The starting design is a 93-residue minibinder that sits against the DNA-binding domain-containing protein of the methylated-DNA-[protein]-cysteine S-methyltransferase family from leotiomyceta. Nothing here has been made or tested: structures and binding outcomes alike are computed.

Target: MPRSDEAQAFFHAVYSAVQEIPHGKVTTYGHIAMLVGTPQRPRQVGVCLKHLPADPSQPFNHENVPWQRVINSKGQISPRIPLTS

Starting design: SPPIAHMDENGKITFGGKTPADYLKEKGKKLGVPPVVVLALFAGDDDDDDDDDDDEAAKAKKNLTPENIAQMKRFTKTKEFQSFLDAIAKAIQ

A model of the two together, with the target as the first chain:
Amino acid sequence: MPRSDEAQAFFHAVYSAVQEIPHGKVTTYGHIAMLVGTPQRPRQVGVCLKHLPADPSQPFNHENVPWQRVINSKGQISPRIPLTS
Amino acid sequence: SPPIAHMDENGKITFGGKTPADYLKEKGKKLGVPPVVVLALFAGDDDDDDDDDDDEAAKAKKNLTPENIAQMKRFTKTKEFQSFLDAIAKAIQ
């Protein structure tokens, strides 16, 4: 459970930015990283999406954050994002 | 004319046989956008794998200047970048 306000703020910024991707559109991890003010850290965007909660009672969860609209450098959607373990 | 992206059965996207990163580097070059800017937009989840980390994309991310970041912001507004993303979106659907 993260205790850092900075880490929570970054998770929130990433999830909010991904939520703004319109239906039928996609973007890249690097573009999201730029939008949230960390253009050097697209890996951290990927980490955020891998930790996206499945629990629908959470404010950001895999049902309300369209993780499938974010693609990697190979043009693929990460196959692990929907699974939180 | 809009580009056409192709998706194989494994979900891999190509543009006329090129990777999305290579395709976009070509488009950026024609617009005078440095490869470092294009590669920074494509830093992916390859830190997830134990792949070699000495590739140009990882190096480019470390060396972004304020000018490169301004170039990124302008490039993401171009029809070239937006059409590229739209082509991928259509191939996924």
């Amino acid at each position: 459970m993260p205790r850092s306000d900075e880490a929570q703020a970054f998770f929130h910024a990433v999830y909010s930015a991904v939520q703004e991707i319109p239906h039928g559109k996609v973007t890249t991890y690097g573009h999201i990283a730029m939008l949230v003010g960390t253009p050097q850290r697209p890996r951290q965007v990927g980490v955020c999406l891998k930790h996206l909660p499945a629990d629908p009672s959470q404010p950001f969860n895999h049902e309300n954050v369209p993780w499938q609209r974010v693609i990697n450098s190979k043009g693929q959607i990460s196959p692990r994002i929907p699974l939180t373990s | 004319s809009p580009p056409i992206a192709h998706m194989d059965e494994n979900g891999k996207i190509t543009f006329g046989g090129k990777t999305p990163a290579d395709y976009l580097k070509e488009k950026g070059k024609k617009l005078g956008v440095p490869p470092v800017v294009v590669l920074a937009l494509f830093a992916g989840d390859d830190d997830d794998d134990d792949d070699d980390d000495d590739d140009e994309a990882a190096k480019a991310k470390k060396n972004l200047t304020p000018e490169n970041i301004a170039q990124m912001k302008r490039f993401t507004k171009t029809k070239e970048f937006q059409s590229f993303l739209d082509a991928i979106a259509k191939a996924i659907q």

At the centre, the backbone of binder L41 hydrogen-bonds to target T28 and G30, just ahead of a long, aspartate-rich binder loop. The binder's fourth helix covers target H31, M34 and P39. Its fifth lays L85, I88, A89 and I92 across target V26, I71 and I77, while binder D86 forms a salt bridge with target K25. Each round makes replacements in the best design so far, called the reference.

Round 1 tries A43→Y + A89→M. Binder A43, in the loop, touches target P42, and A89 rests on target K25 and V26. With this pair, the binder likely ranks below the reference. The tyrosine keeps the P42 contact, but the methionine moves to target G24, and binder I92 leaves target I77. Extra bulk may displace the fifth helix, though either replacement could be responsible.

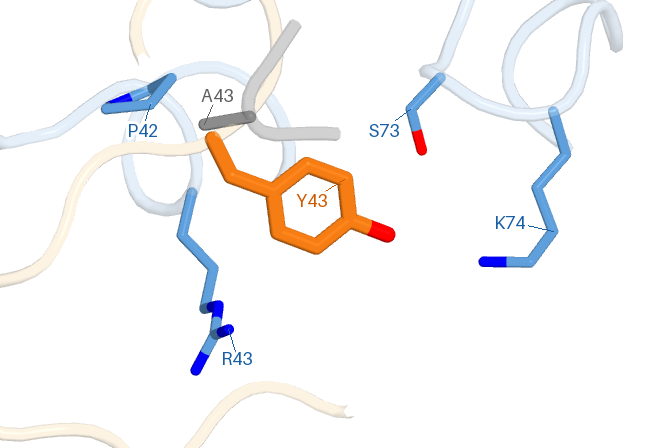
A43→Y, with the old side chain in gray, the new one in orange and target P42, R43, S73 and K74 in blue. The close-ups each come from a single predicted structure, whose polar contacts are dashed; the text counts only contacts that most of the models share.

Round 2 makes I13→L in the second strand, where isoleucine lies against target G75. For binding, the replacement is predicted to be inconsequential. Leucine meets the same glycine, so either hydrophobic shape seems to serve. A tie leaves the reference unchanged.

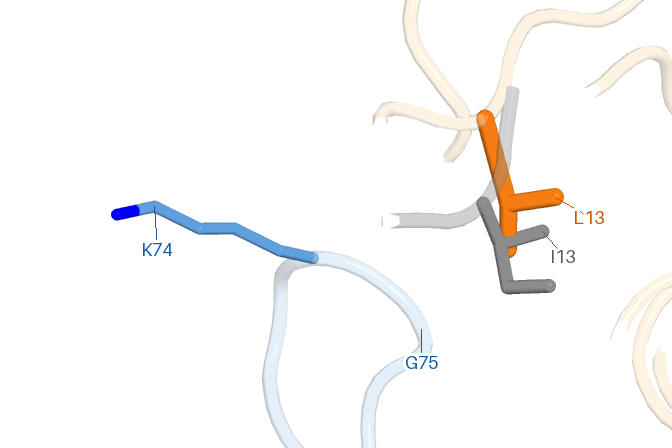
I13→L beside target K74 and G75.

Round 3 combines P2→N + A43→D. Binder P2 has no lasting contact with the target, while A43 touches target P42. Predicted binding shows essentially no change. The asparagine stays free and the aspartate still meets P42. Binder I92 again loses target I77, so that loss alone probably does not explain round 1.

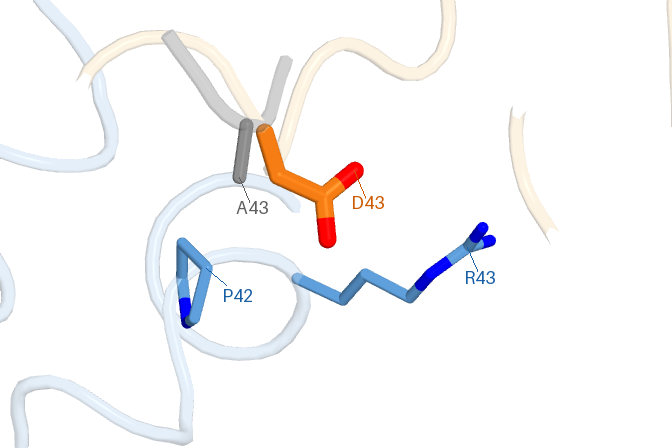
A43→D beside target P42 and R43.

Round 4 tests K61→R + L64→Y, where the third helix's lysine leans on target P42 and the loop leucine on target P39. With both replaced, the binder likely ranks alongside the reference. The arginine finds no stable partner, while the tyrosine spans target P39 and Q40. The loss and gain may cancel, or neither may matter much.

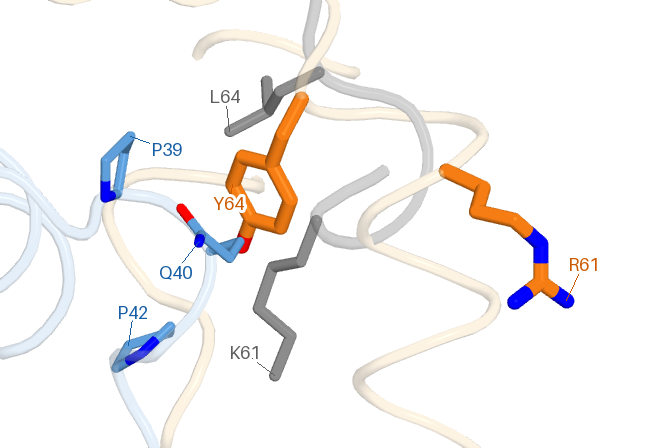
K61→R + L64→Y with target P39, Q40 and P42.

Round 5 makes F42→L at the end of the second helix, where the ring touches target T28 and S73. The replacement is predicted to benefit binding, and it enters the reference. Leucine retains only the S73 contact, so added contact does not explain the gain. A smaller nonpolar side chain may fit more easily beside the central backbone hydrogen bonds.

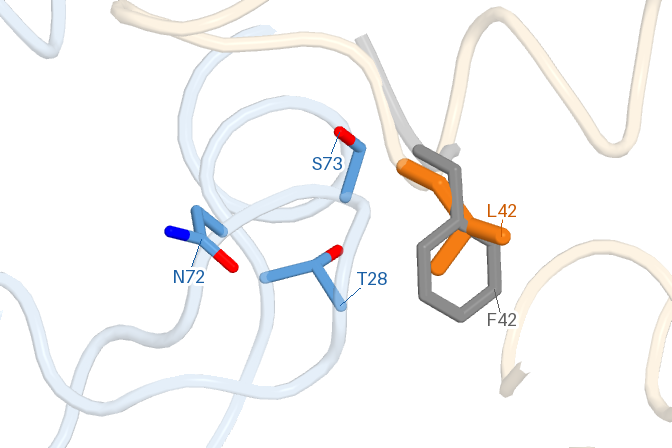
F42→L among target T28, N72 and S73.

Round 6 tries L64→P + M72→E. Binder L64 now touches target P39 and Q40, and M72, in the fourth helix, touches target M34 and P39. Predicted binding falls sharply, and the binder cannot be placed reliably. Glutamate brings charge to a nonpolar patch and proline restricts the backbone, and either could be the cause.

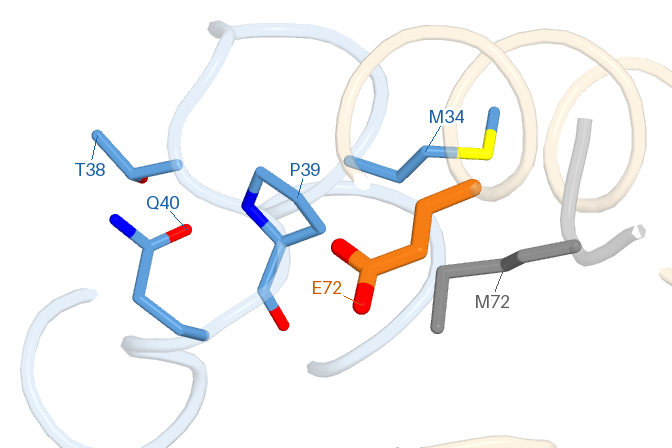
M72→E overlaid on the earlier pose, with target M34, T38, P39 and Q40.

Round 7 pairs A60→S + A89→S. Binder A60, in the third helix, has no regular partner, and A89 sits on target V26. With the serines, the binder likely ranks below the reference. S60 remains free, while S89 keeps V26 and hydrogen-bonds to the backbone of target G24. That bond may not repay the cost of taking a hydroxyl out of water, and serine also favors helices less than alanine does.

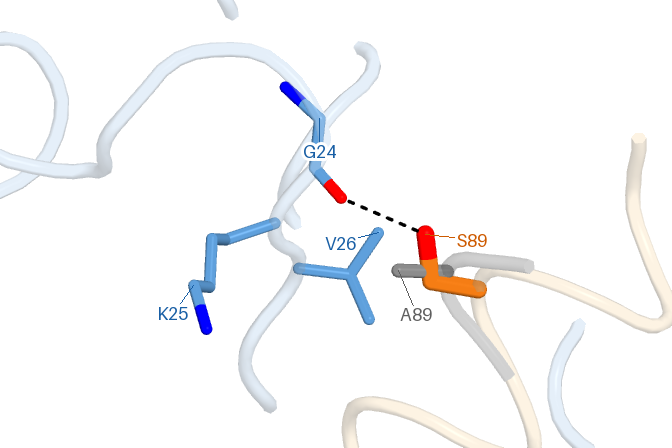
A89→S with target G24, K25 and V26.

Round 8 makes D47→R + D51→Q, at two loop positions without persistent target contacts. For binding, the pair is predicted to be beneficial, and both are carried forward. R47 has no settled partner, Q51 grazes target R43, and binder K61 picks up target Q40. These contacts explain little, but thinning out the negative charge may ease repulsion within the loop.

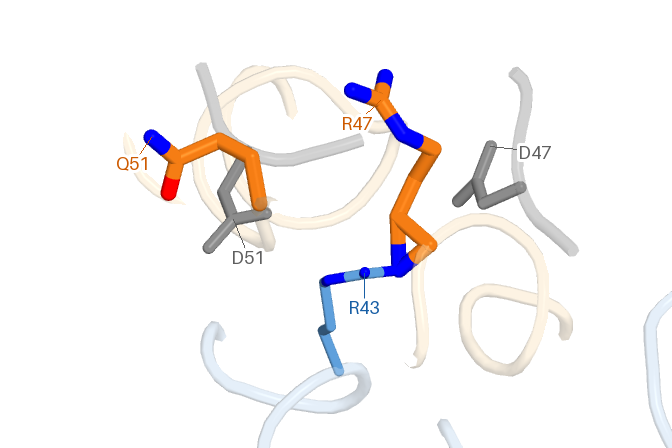
D47→R + D51→Q near target R43, with the old binder overlaid on the new pose.

Round 9 tests D52→E + A89→L. The loop aspartate brushes target R43, and the alanine rests on target V26. The computed effect is a large decrease in binding, with no dependable arrangement of the complex. Crowding at position 89 would agree with round 1, though the loop replacement may contribute.

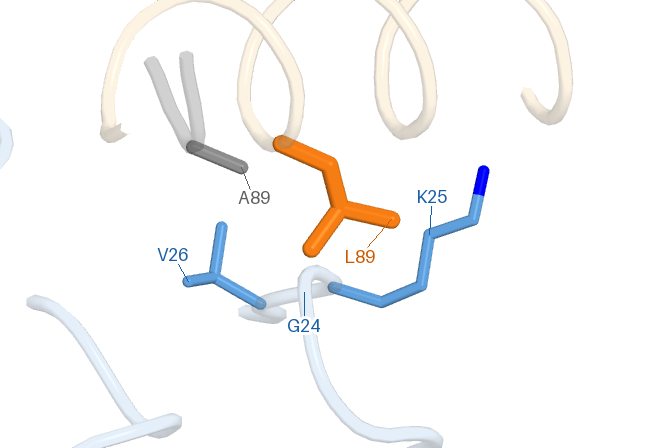
A89→L overlaid on the earlier pose, with target G24, K25 and V26.

Round 10 tries G44→D + A89→W. The loop glycine lightly touches target Y29, P42 and N72, and the alanine meets target V26. With this pair, the binder likely ranks far below the reference. D44 hydrogen-bonds to target S73 and W89 to the backbone of target G24, but the binder shifts. Its A43 loses a backbone hydrogen bond to target G30, and its D45 trades target N72 for Y29. The larger side chains seem to gain their bonds at the expense of the original fit.

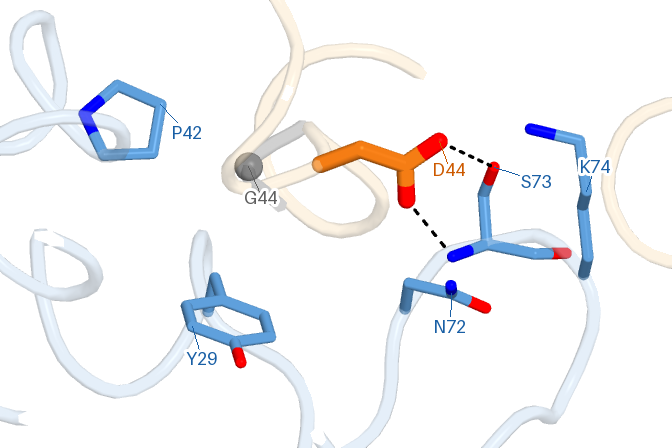
G44→D among target Y29, P42, N72, S73 and K74.

Round 11 makes I88→K in the fifth helix, where isoleucine lies against target I71. The replacement is predicted to be very harmful to binding, and no trustworthy placement emerges. Lysine probably puts a charge where the two proteins need a hydrophobic contact.

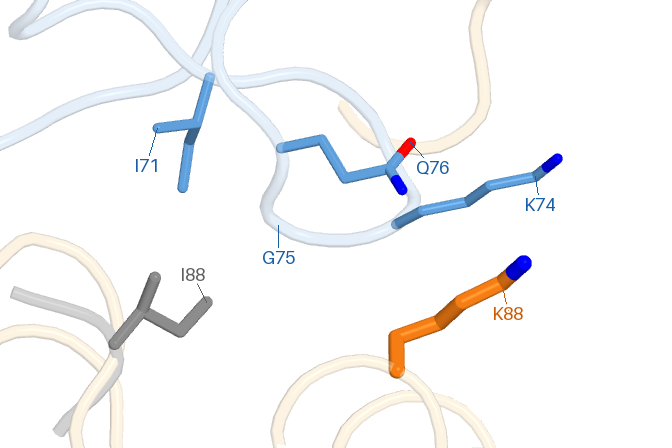
I88→K overlaid on the earlier pose, with target I71, K74, G75 and Q76.

Round 12 makes D45→S, at a loop aspartate that nestles against target N72 and hydrogen-bonds to it. Modelled binding drops steeply, leaving the binder's position uncertain. Serine is shorter and uncharged, and probably cannot maintain that interaction. The loop's aspartates are evidently not interchangeable.

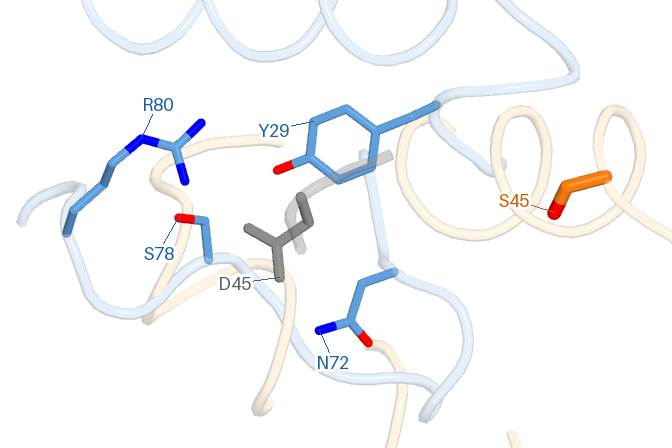
D45→S overlaid on the earlier pose, with target Y29, N72, S78 and R80.

Round 13 tests L64→A, trimming the side chain that covers target P39 and Q40. With alanine, the binder likely ranks level with the reference, which keeps its leucine. A64 still reaches Q40, and binder D48 gains a salt bridge to target K50. Since tyrosine also ties, size seems to matter little here.

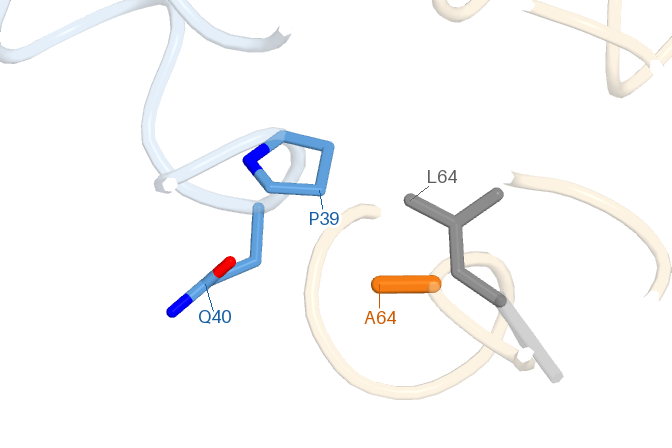
L64→A beside target P39 and Q40.

Round 14 combines L42→H + D50→Y. The leucine touches target S73, while the loop aspartate has no consistent partner. For binding, the pair is expected to be very damaging, and the complex cannot be modelled with confidence. A polar ring may suit position 42 poorly, but its effect cannot be separated from the tyrosine's.

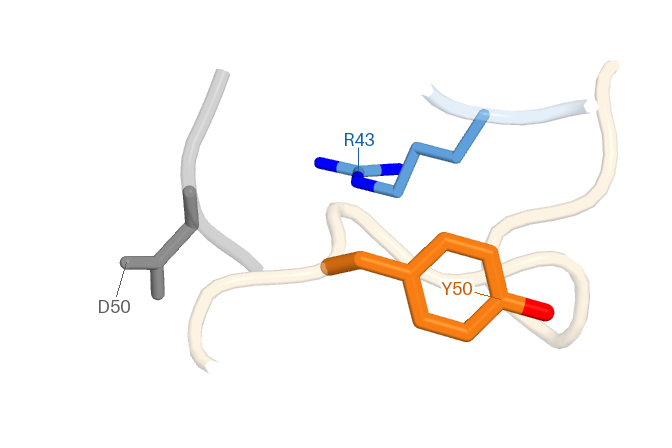
D50→Y overlaid on the earlier pose, near target R43.

Round 15 tries L42→Y + D49→E. Binder L42 meets target S73, and D49 forms a salt bridge with target K50. The predicted change is a large loss of binding. Y42 touches target T28 and S73, as phenylalanine did, but E49 loses the bridge. Binder D45 also loses its hydrogen bond to target N72, and binder R47 comes close to the like charge of target K74. Either replacement may be pulling the loop out of position.

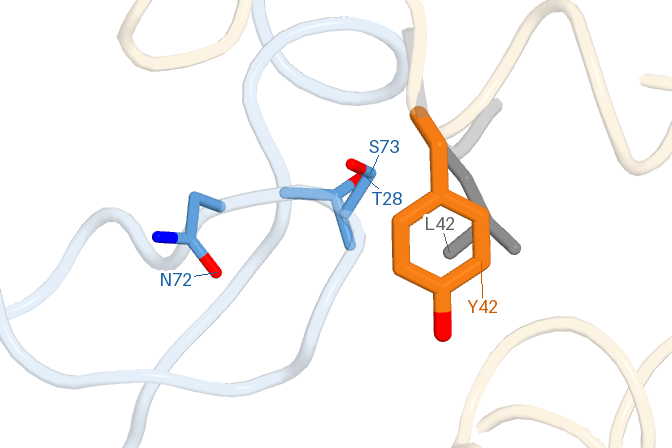
L42→Y among target T28, N72 and S73.

Round 16 makes A21→I + K61→A. Binder A21, in the first helix, just reaches target S73, and K61 leans on target Q40. With these replacements, the binder likely ranks above the reference, and it takes its place. I21 settles against S73 and A61 meets target Q40 and P42, although binder L64 loses Q40 and binder M72 loses target P39. The gain may come from filling space beside S73, removing a flexible charged side chain, or both.

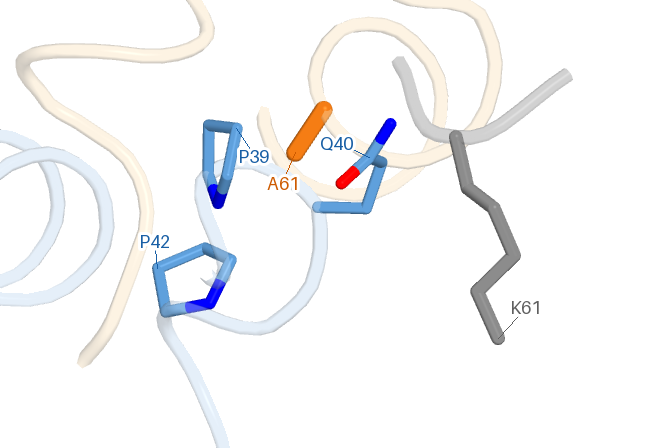
K61→A with target P39, Q40 and P42, the old binder overlaid on the new pose.

Round 17 tests G44→I + D46→E in the loop. The glycine skims target Y29, P42, R43, N72 and S73, while the aspartate touches target G46 and hydrogen-bonds to target S78. The pair is predicted to harm binding severely, and it yields no reliable complex. As in round 10, there may be little room for a side chain at position 44. The longer glutamate could also overshoot S78.

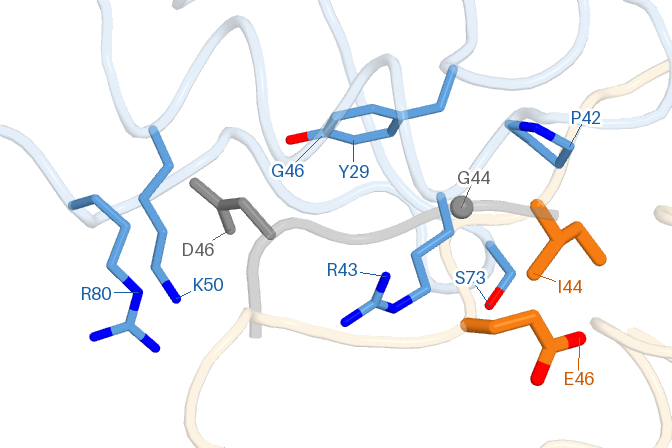
G44→I + D46→E overlaid on the earlier pose, with target Y29, P42, R43, G46, K50, S73 and R80.

Round 18 pairs L42→Q + A43→I. In this reference, the leucine touches target T28 and S73, and the alanine rests on target P42 and shares a backbone hydrogen bond with target G30. Computed binding decreases. Q42 only brushes target T28, Y29 and G30, and I43 exchanges its old contacts for target T28 and I71. Looser packing and the missing backbone bond are plausible causes.

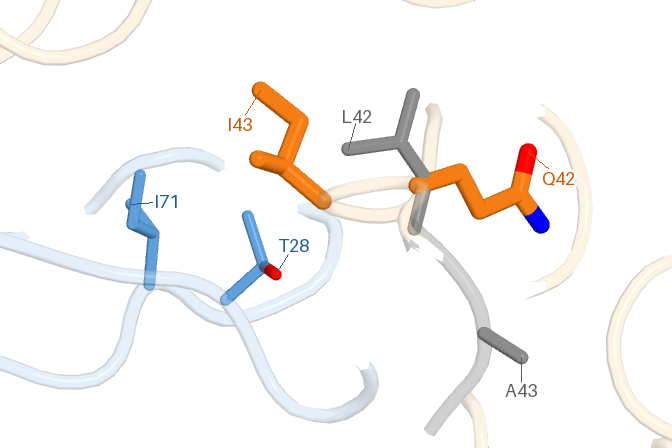
L42→Q + A43→I with target T28 and I71, the old binder overlaid on the new pose.

Round 19 makes P20→I + I92→L. The proline, in the first helix, touches target K74, and the isoleucine, in the fifth, touches target I77. For binding, the pair is predicted to be beneficial, and both are kept. I20 covers target S73 as well as K74, and L92 holds on to I77. Binder I13 gains a backbone hydrogen bond with K74, and binder D46 a hydrogen bond to target Y29. This suggests a closer fit around the target's loop, though neither replacement is tested alone.

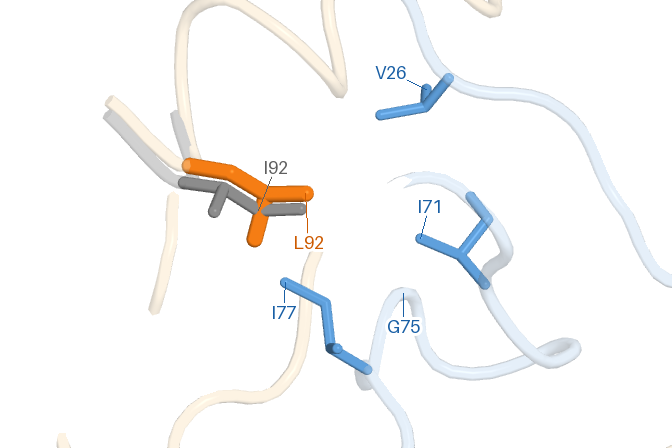
I92→L among target V26, I71, G75 and I77.

That design is the best overall, carrying P20→I + A21→I + F42→L + D47→R + D51→Q + K61→A + I92→L. It is predicted to bind far better than the starting design, and its interface is modelled with confidence.

Final design: SPPIAHMDENGKITFGGKTIIDYLKEKGKKLGVPPVVVLALLAGDDRDDDQDDDDEAAKAAKNLTPENIAQMKRFTKTKEFQSFLDAIAKALQ

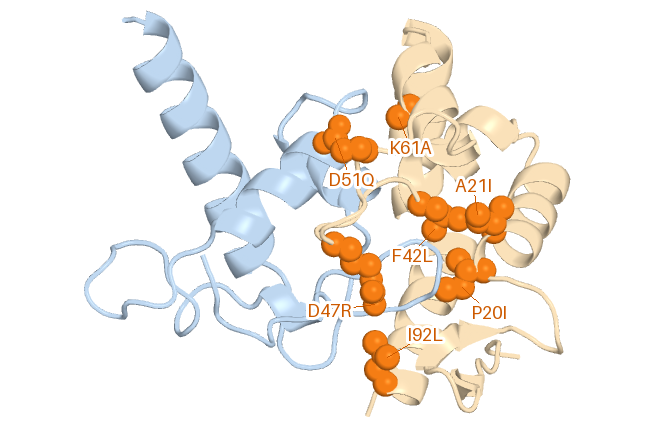
The final complex, with the target in pale blue, the binder in pale orange and the side chains that differ from the start as orange spheres.

The predictions favor a binder whose residues 41 to 46 lie close against the target. The backbones of L41 and A43 bond to target G30, D45 holds target N72, and D46 engages target Y29, S78 and R80. Single replacements give the clearest guidance: leucine over phenylalanine at 42, and aspartate over serine at 45. Paired replacements also argue for glycine at 44, and against aromatic or polar residues at 42 and bulky hydrophobic ones at 43.

Around that centre, the predictions favor nonpolar contacts: isoleucines at binder 20 and 21 against target S73 and K74, binder M72 on target M34, and binder I88 and L92 on target V26, I71 and I77. Alanine looks safest at binder 89, since every alternative falls behind, although always alongside a second replacement. Binder 64 tolerates both small and large side chains, 61 needs no more than alanine, and the loop does better without the pair of acids at 47 and 51. The things to avoid are charge on the hydrophobic patches, especially at binder 88, and added bulk that gains a hydrogen bond while disturbing the central ones.